The starting design is a 75-residue helical minibinder set against an SCP2 sterol-binding domain-containing protein from a Chloroflexota bacterium. All structures and binding effects here are computed, and only experiments could confirm them.

Target sequence: MPRVSSVAEVFAAMPQVFVPENAAGVNAVLQFDISGEGGGQWNVTVADKQVKVAEGAAASPTMVLAIAAGDYLAMINGESNPMNLFMQGKIKLTGDMQMALKMQSMFKMA

Starting binder: GHFEPKKKTPEEKEEIVKSMKLFFPEYFELYEEVKKIDVNDKKAMKKIYKKAEKLSGNKELGYDVVMNMVNNLSN

In silico complex, binder last:
Amino acid sequence: MPRVSSVAEVFAAMPQVFVPENAAGVNAVLQFDISGEGGGQWNVTVADKQVKVAEGAAASPTMVLAIAAGDYLAMINGESNPMNLFMQGKIKLTGDMQMALKMQSMFKMA
Amino acid sequence: GHFEPKKKTPEEKEEIVKSMKLFFPEYFELYEEVKKIDVNDKKAMKKIYKKAEKLSGNKELGYDVVMNMVNNLSN
Repeated sequence: MPRVSSVAEVFAAMPQVFVPENAAGVNAVLQFDISGEGGGQWNVTVADKQVKVAEGAAASPTMVLAIAAGDYLAMINGESNPMNLFMQGKIKLTGDMQMALKMQSMFKMA
Repeated sequence: GHFEPKKKTPEEKEEIVKSMKLFFPEYFELYEEVKKIDVNDKKAMKKIYKKAEKLSGNKELGYDVVMNMVNNLSN
């Protein structure tokens, strides 16, 4: 993914970086709660090896990822290591942790 | 009330390590090596930093990973 300057750009790019080959059998709703300036809520539905991105909260998400906008952009742009963000408590994951693991392979974010 | 947070509690450290094992198994393997190493052993630490650089993609990010492991998780 090219360098991004806003969180909205990341979600606009998700269909373009989606890897259908890694999504076989996946039926999930991935909720992203991005806090702070430039943040918002996005939900990403993966089903039938297809992806749909929408703004807002999903009613019954499979998992929720919460992170501040600045930290999210730094991570996507390769300026922060996600392991460091986890060690600092800046990434919060709830819900289906196995689906959270699969998310890493379904999108070519870096 | 008015004290800054100092160090992570043992329970907080355990949760971070569980997450590392689940989401970042290669970093968990590195952490297991870091726990066994005398931080004053320059040769051993050099190998650790090289592994961290490879996992993280650059020297600066790798250094930060190792420093967090040593200072926040292993003490």

The binder's first helix and the following loop lay Ile16, Ser19, Met20, Leu22, Phe23 and Phe24 on a largely hydrophobic target surface: Pro82, Met83, Phe86, Met87, Leu93, Met97, Ala100 and Leu101. Binder Tyr27 and Ser56 hydrogen-bond to target Asn81. From the fourth helix, Leu61 rests on target Ser80 and Asn81, Asn68 hydrogen-bonds to target Asn84, and Leu73 touches target Met87. Each variant is made from, and compared with, the best design so far.

Problem: What does Ser56Thr do in the binder's third helix?

Solution: Predicted affinity rises sharply, and the mutation is kept. Serine's hydrogen bond to target Asn81 gives way to a faint touch, while binder Asn72 replaces Leu73 against target Met87. These contacts do not explain so large a gain.

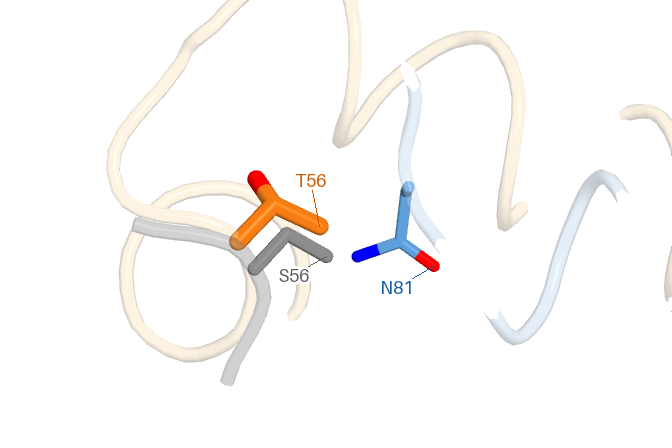
Ser56Thr beside target Asn81, with the old side chain gray, the new one orange and target residues blue. The close-ups each come from a single predicted structure, whose polar contacts are dashed; only those that persist from model to model count as bonds in the text.

Problem: How does Ile16Val fare in the first helix?

Solution: It ranks about the same, so isoleucine stays. Both branched side chains pack against target Met87, suggesting that the extra carbon matters little.

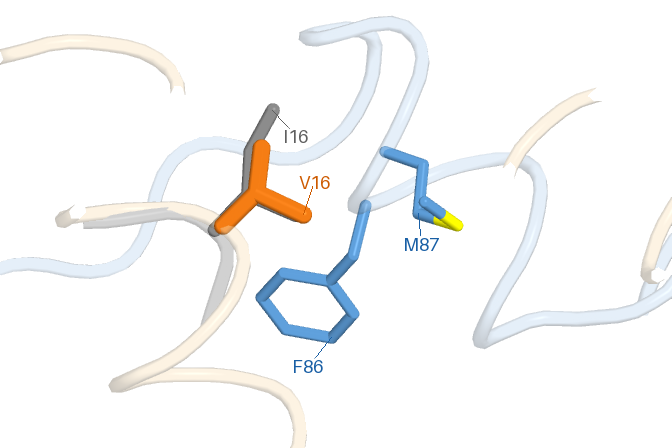
Ile16Val with target Phe86 and Met87.

Problem: What about Leu22Val, further along that helix?

Solution: The variant ranks lower. Leucine only grazes target Met97, Gln98 and Leu101 in this pose, whereas valine settles on Leu101 alone. Its shorter reach or weaker preference for helices may be responsible.

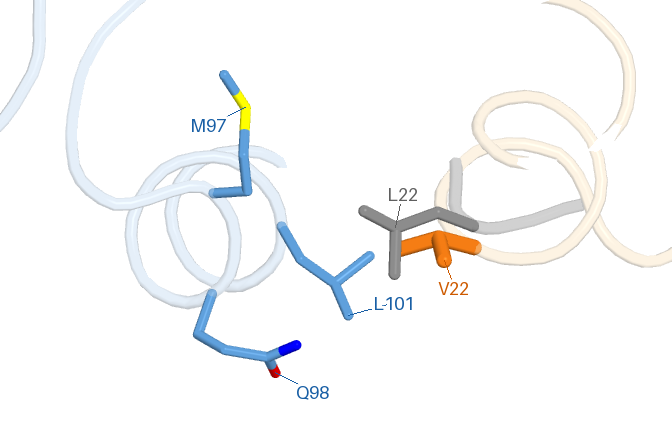
Leu22Val with target Met97, Gln98 and Leu101.

Problem: What follows from Val65Phe in the fourth helix?

Solution: Predicted affinity falls steeply. Valine packs against target Met83, but with phenylalanine the complex cannot be placed reliably. The ring may be too large for the space.

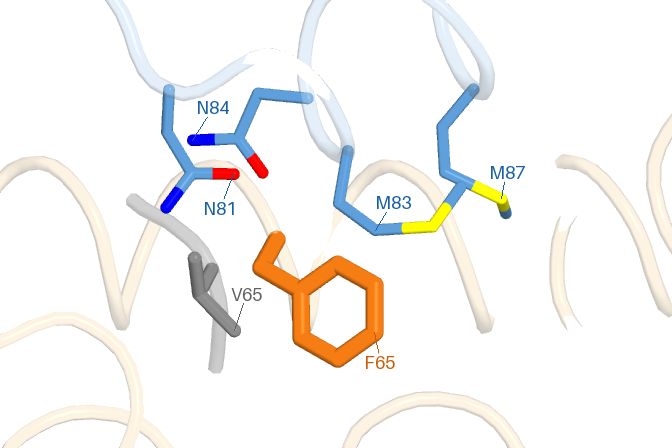
Val65Phe with target Asn81, Met83, Asn84 and Met87.

Problem: And Val65Gly, which removes the side chain?

Solution: This ranks far lower. Glycine gives up target Met83 and just brushes Asn84. Binder Tyr27 loses its hydrogen bond to target Asn81, and new contacts from binder Lys8 to target Gln88 and from binder Leu22 to target Met97 do not compensate. Glycine probably leaves a gap and loosens the helix.

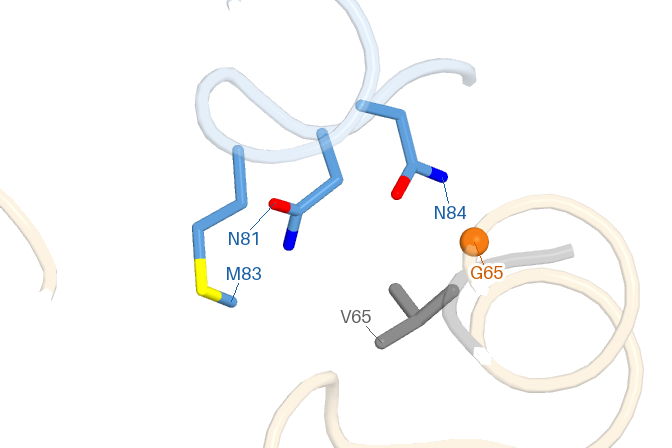
Val65Gly with target Asn81, Met83 and Asn84.

Problem: How does Val65Tyr compare?

Solution: It also ranks far lower, with no trustworthy pose to replace valine's fit on target Met83. Together, the three variants suggest that this position needs a side chain, but a compact one.

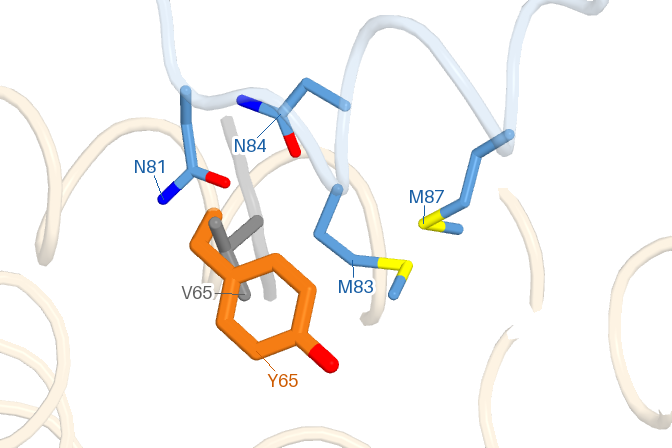
Val65Tyr with target Asn81, Met83, Asn84 and Met87.

Problem: What happens with Asn68His, a turn further along?

Solution: Predicted affinity drops a long way. Asparagine hydrogen-bonds to target Asn84 and lies against Met87, while histidine leaves the binding arrangement uncertain. Its larger ring may be unable to reproduce the amide's geometry.

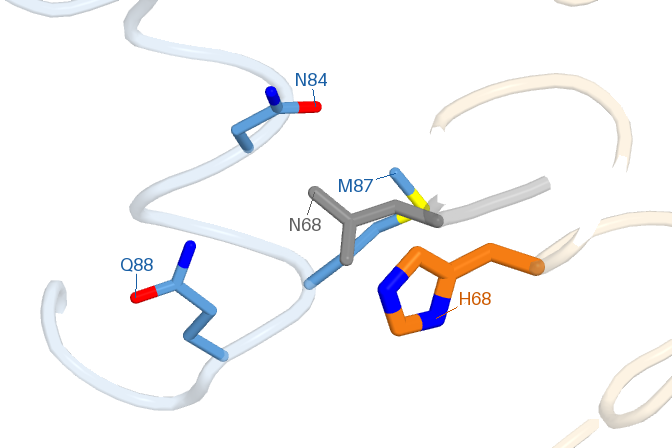
Asn68His with target Asn84, Met87 and Gln88.

Problem: What is the effect of Ser19Lys in the first helix?

Solution: Predicted affinity rises, and lysine joins Thr56 in the best design so far. Serine scarcely reaches target Phe86, whereas lysine packs against it. Although lysine's tip is charged, its hydrocarbon stem can cover an aromatic ring, which plausibly explains the gain.

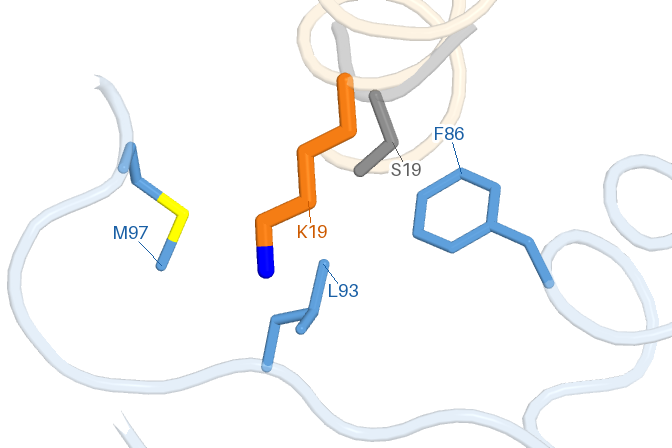
Ser19Lys with target Phe86, Leu93 and Met97.

Problem: How does Leu61Trp fare in the fourth helix?

Solution: It ranks higher and is carried forward. Leucine by now packs only on target Ser80, while tryptophan spans Glu79, Ser80 and Asn81 and retains the backbone hydrogen bond to Asn84. Binder Lys19 gains a hydrogen bond to the backbone of target Leu93, and binder Leu22 packs on target Met97, although binder Val65 leaves target Met83. The broad ring seems well suited to covering this target loop.

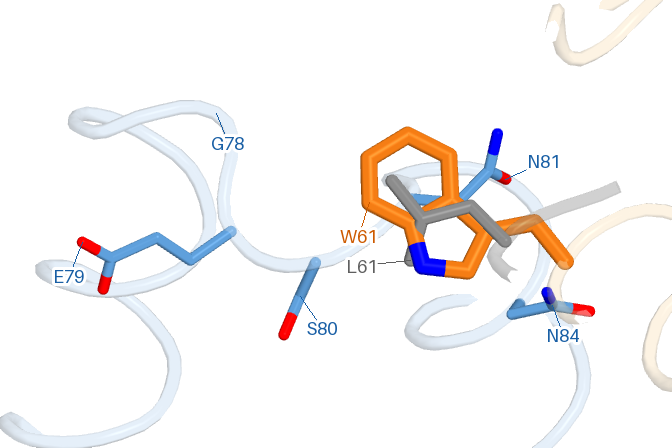
Leu61Trp with target Gly78, Glu79, Ser80, Asn81 and Asn84.

Problem: What does Phe23Tyr, adding one hydroxyl to the first helix, do?

Solution: Predicted affinity falls sharply. Phenylalanine nestles among target Leu93, Met97, Ala100 and Leu101, and tyrosine keeps only Met97. Binder Ile16, Leu22 and Phe24 also lose packing on target Phe86, Met97 and Pro82, respectively. A hydroxyl is costly to bury without a partner and probably displaces the ring and its neighbours.

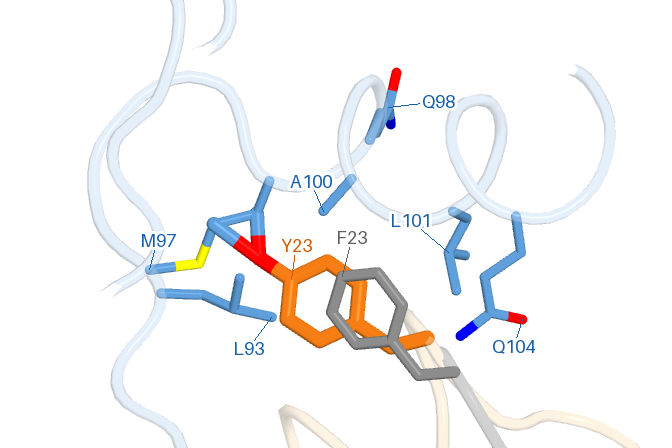
Phe23Tyr with target Leu93, Met97, Ala100 and Leu101.

Problem: What about the same exchange in the binder's opening loop, Phe3Tyr?

Solution: The ranking is essentially unchanged, and Phe3 remains. Phenylalanine merely skims target Gln88 and tyrosine makes no lasting contact, so little seems to be at stake.

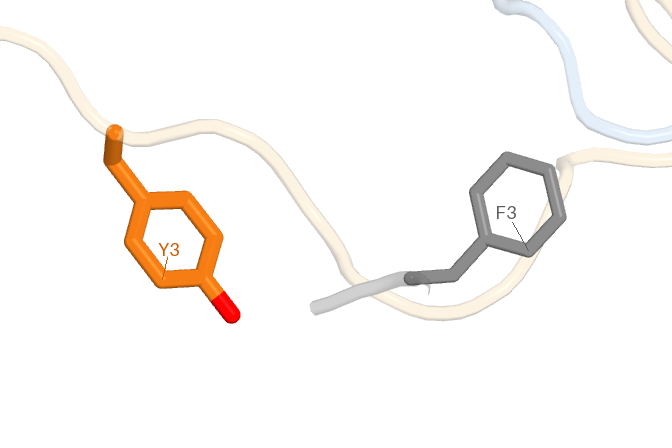
Phe3Tyr, with the old binder laid onto the new pose and no target residue near enough to draw.

Problem: What comes of Tyr27Ala in the second helix?

Solution: The variant ranks much lower. Alanine still touches target Met83 but cannot hydrogen-bond to Asn81. Binder Met20, Phe24 and Trp61 lose packing on target Met83, Pro82 and Glu79, respectively, while binder Leu55 picks up target Met83 and binder Val65 and Met69 reach target Met87. This reshuffling suggests that tyrosine helps hold the interface in register.

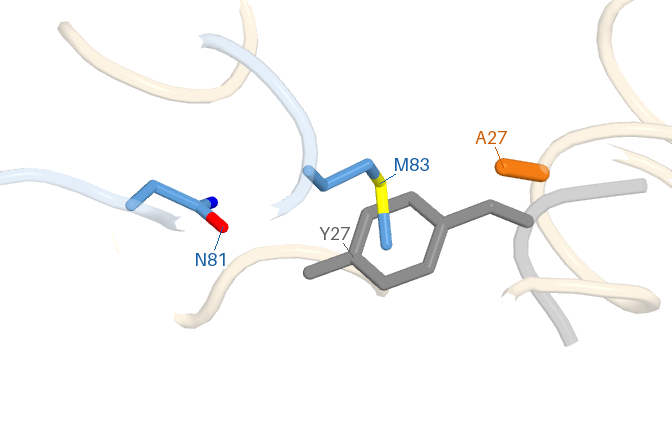
Tyr27Ala with target Asn81 and Met83.

Problem: How does His2Lys fare near the binder's N-terminus?

Solution: Predicted affinity holds level, and histidine stays. Neither residue steadily touches the target, so the added charge has no evident partner.

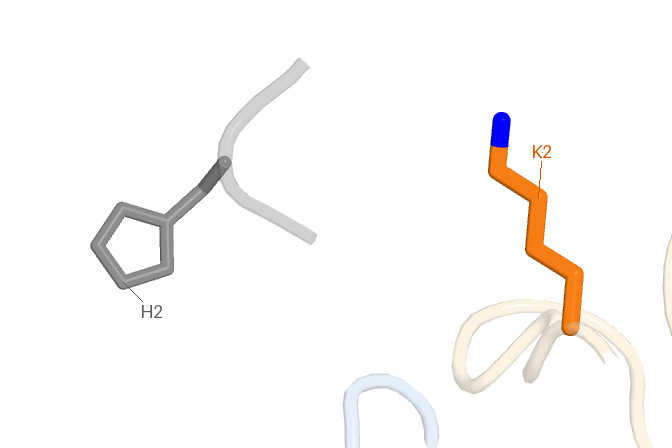
His2Lys, with the old binder overlaid on the new pose and no target residue within drawing range.

Problem: What does Lys8Leu do in the same loop?

Solution: It ranks lower. Lysine brushes target Met87, and leucine brushes Gln88 and Gly89 as well, without packing firmly. Binder Tyr27 loses its hydrogen bond to target Asn81, so a small shift in pose may account for the decline.

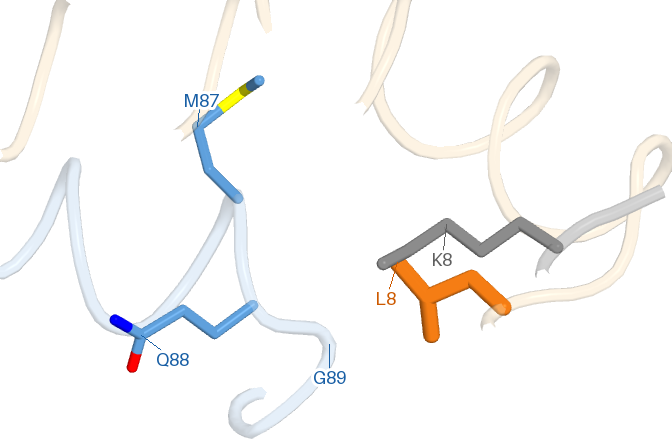
Lys8Leu with target Met87, Gln88 and Gly89.

Problem: Back in the first helix, what is the result of Leu22Pro?

Solution: Predicted affinity falls heavily. Leucine now packs on target Met97 and Leu101, while the proline variant has no dependable pose. Proline lacks a backbone NH and likely distorts the helix that also presents Phe23.

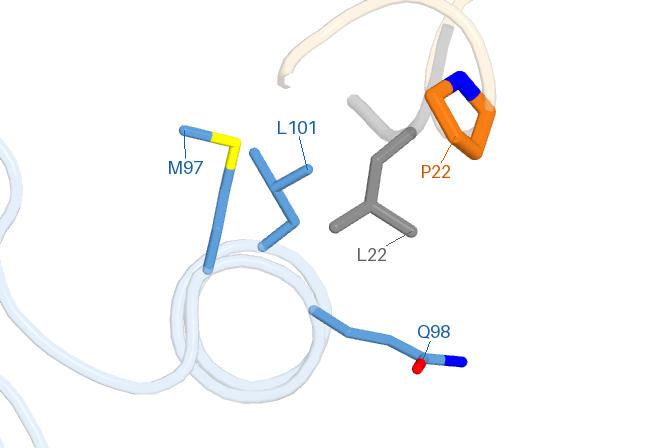
Leu22Pro with target Met97, Gln98 and Leu101.

Problem: And Leu22Phe?

Solution: This ranks lower. The ring keeps target Met97 and Leu101 and adds Gln98, and binder Lys8 gains a hydrogen bond to the backbone of target Met87. The added contacts do not explain the decline, but all three replacements suggest that leucine's shape and ease in a helix suit this spot.

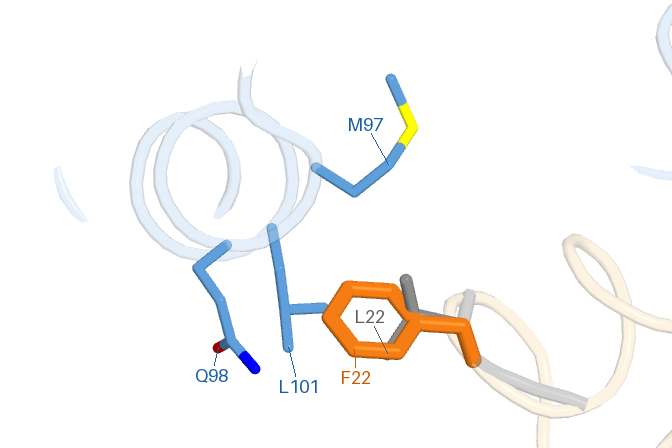
Leu22Phe with target Met97, Gln98 and Leu101.

Problem: What does His2Val change at the N-terminal end?

Solution: The ranking barely moves, and the mutation is not kept. Like histidine, valine has no stable hold on the target. Binder Lys8 gains a hydrogen bond to the backbone of target Met87, with no apparent benefit.

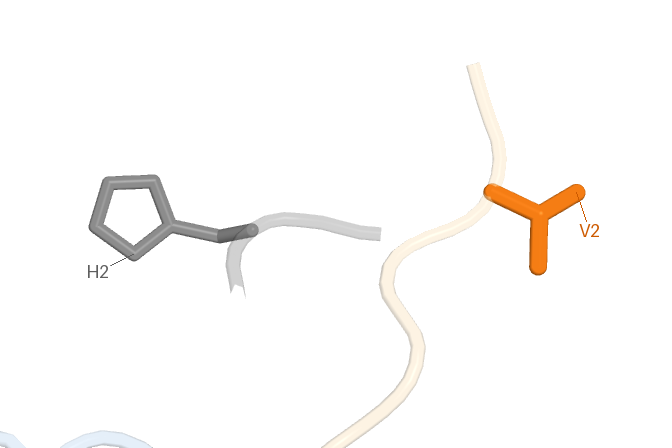
His2Val, with the old binder superimposed on the new pose and no target residue close enough to show.

The best design overall carries Ser56Thr, Ser19Lys and Leu61Trp. It ranks far above the start, and its interface is predicted with confidence.

Final binder: GHFEPKKKTPEEKEEIVKKMKLFFPEYFELYEEVKKIDVNDKKAMKKIYKKAEKLTGNKEWGYDVVMNMVNNLSN

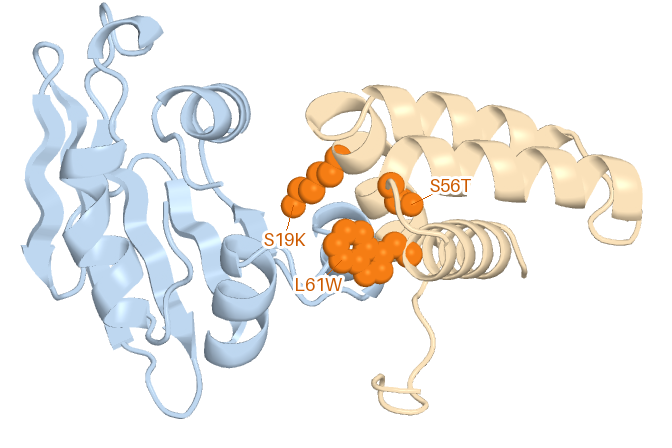
The final complex, with the target pale blue, the binder pale orange and the side chains that differ from the start as orange spheres.

Against this target, the predictions favor close hydrophobic packing edged with hydrogen bonds. Binder Phe23 belongs among target Leu93, Met97, Ala100 and Leu101, with leucine beside it at position 22. Binder Met20, Phe24 and either isoleucine or valine at 16 cover the patch formed by target Pro82, Met83, Phe86 and Met87, and the long stem of binder Lys19 adds to the cover on Phe86. Along the polar edge, the favored binder residues are Tyr27 for target Asn81, Asn68 for target Asn84 and a broad Trp61 across target Glu79 to Asn81. Position 65 does best with compact valine, and 56 with threonine, for reasons that remain unclear.

The predictions argue against a hydroxyl on the binder's ring at 23, alanine at 27, histidine at 68, glycine or aromatic rings at 65, leucine at 8, and valine, phenylalanine or especially proline at 22. The changes tried at binder positions 2 and 3, which hardly meet the target, make little difference.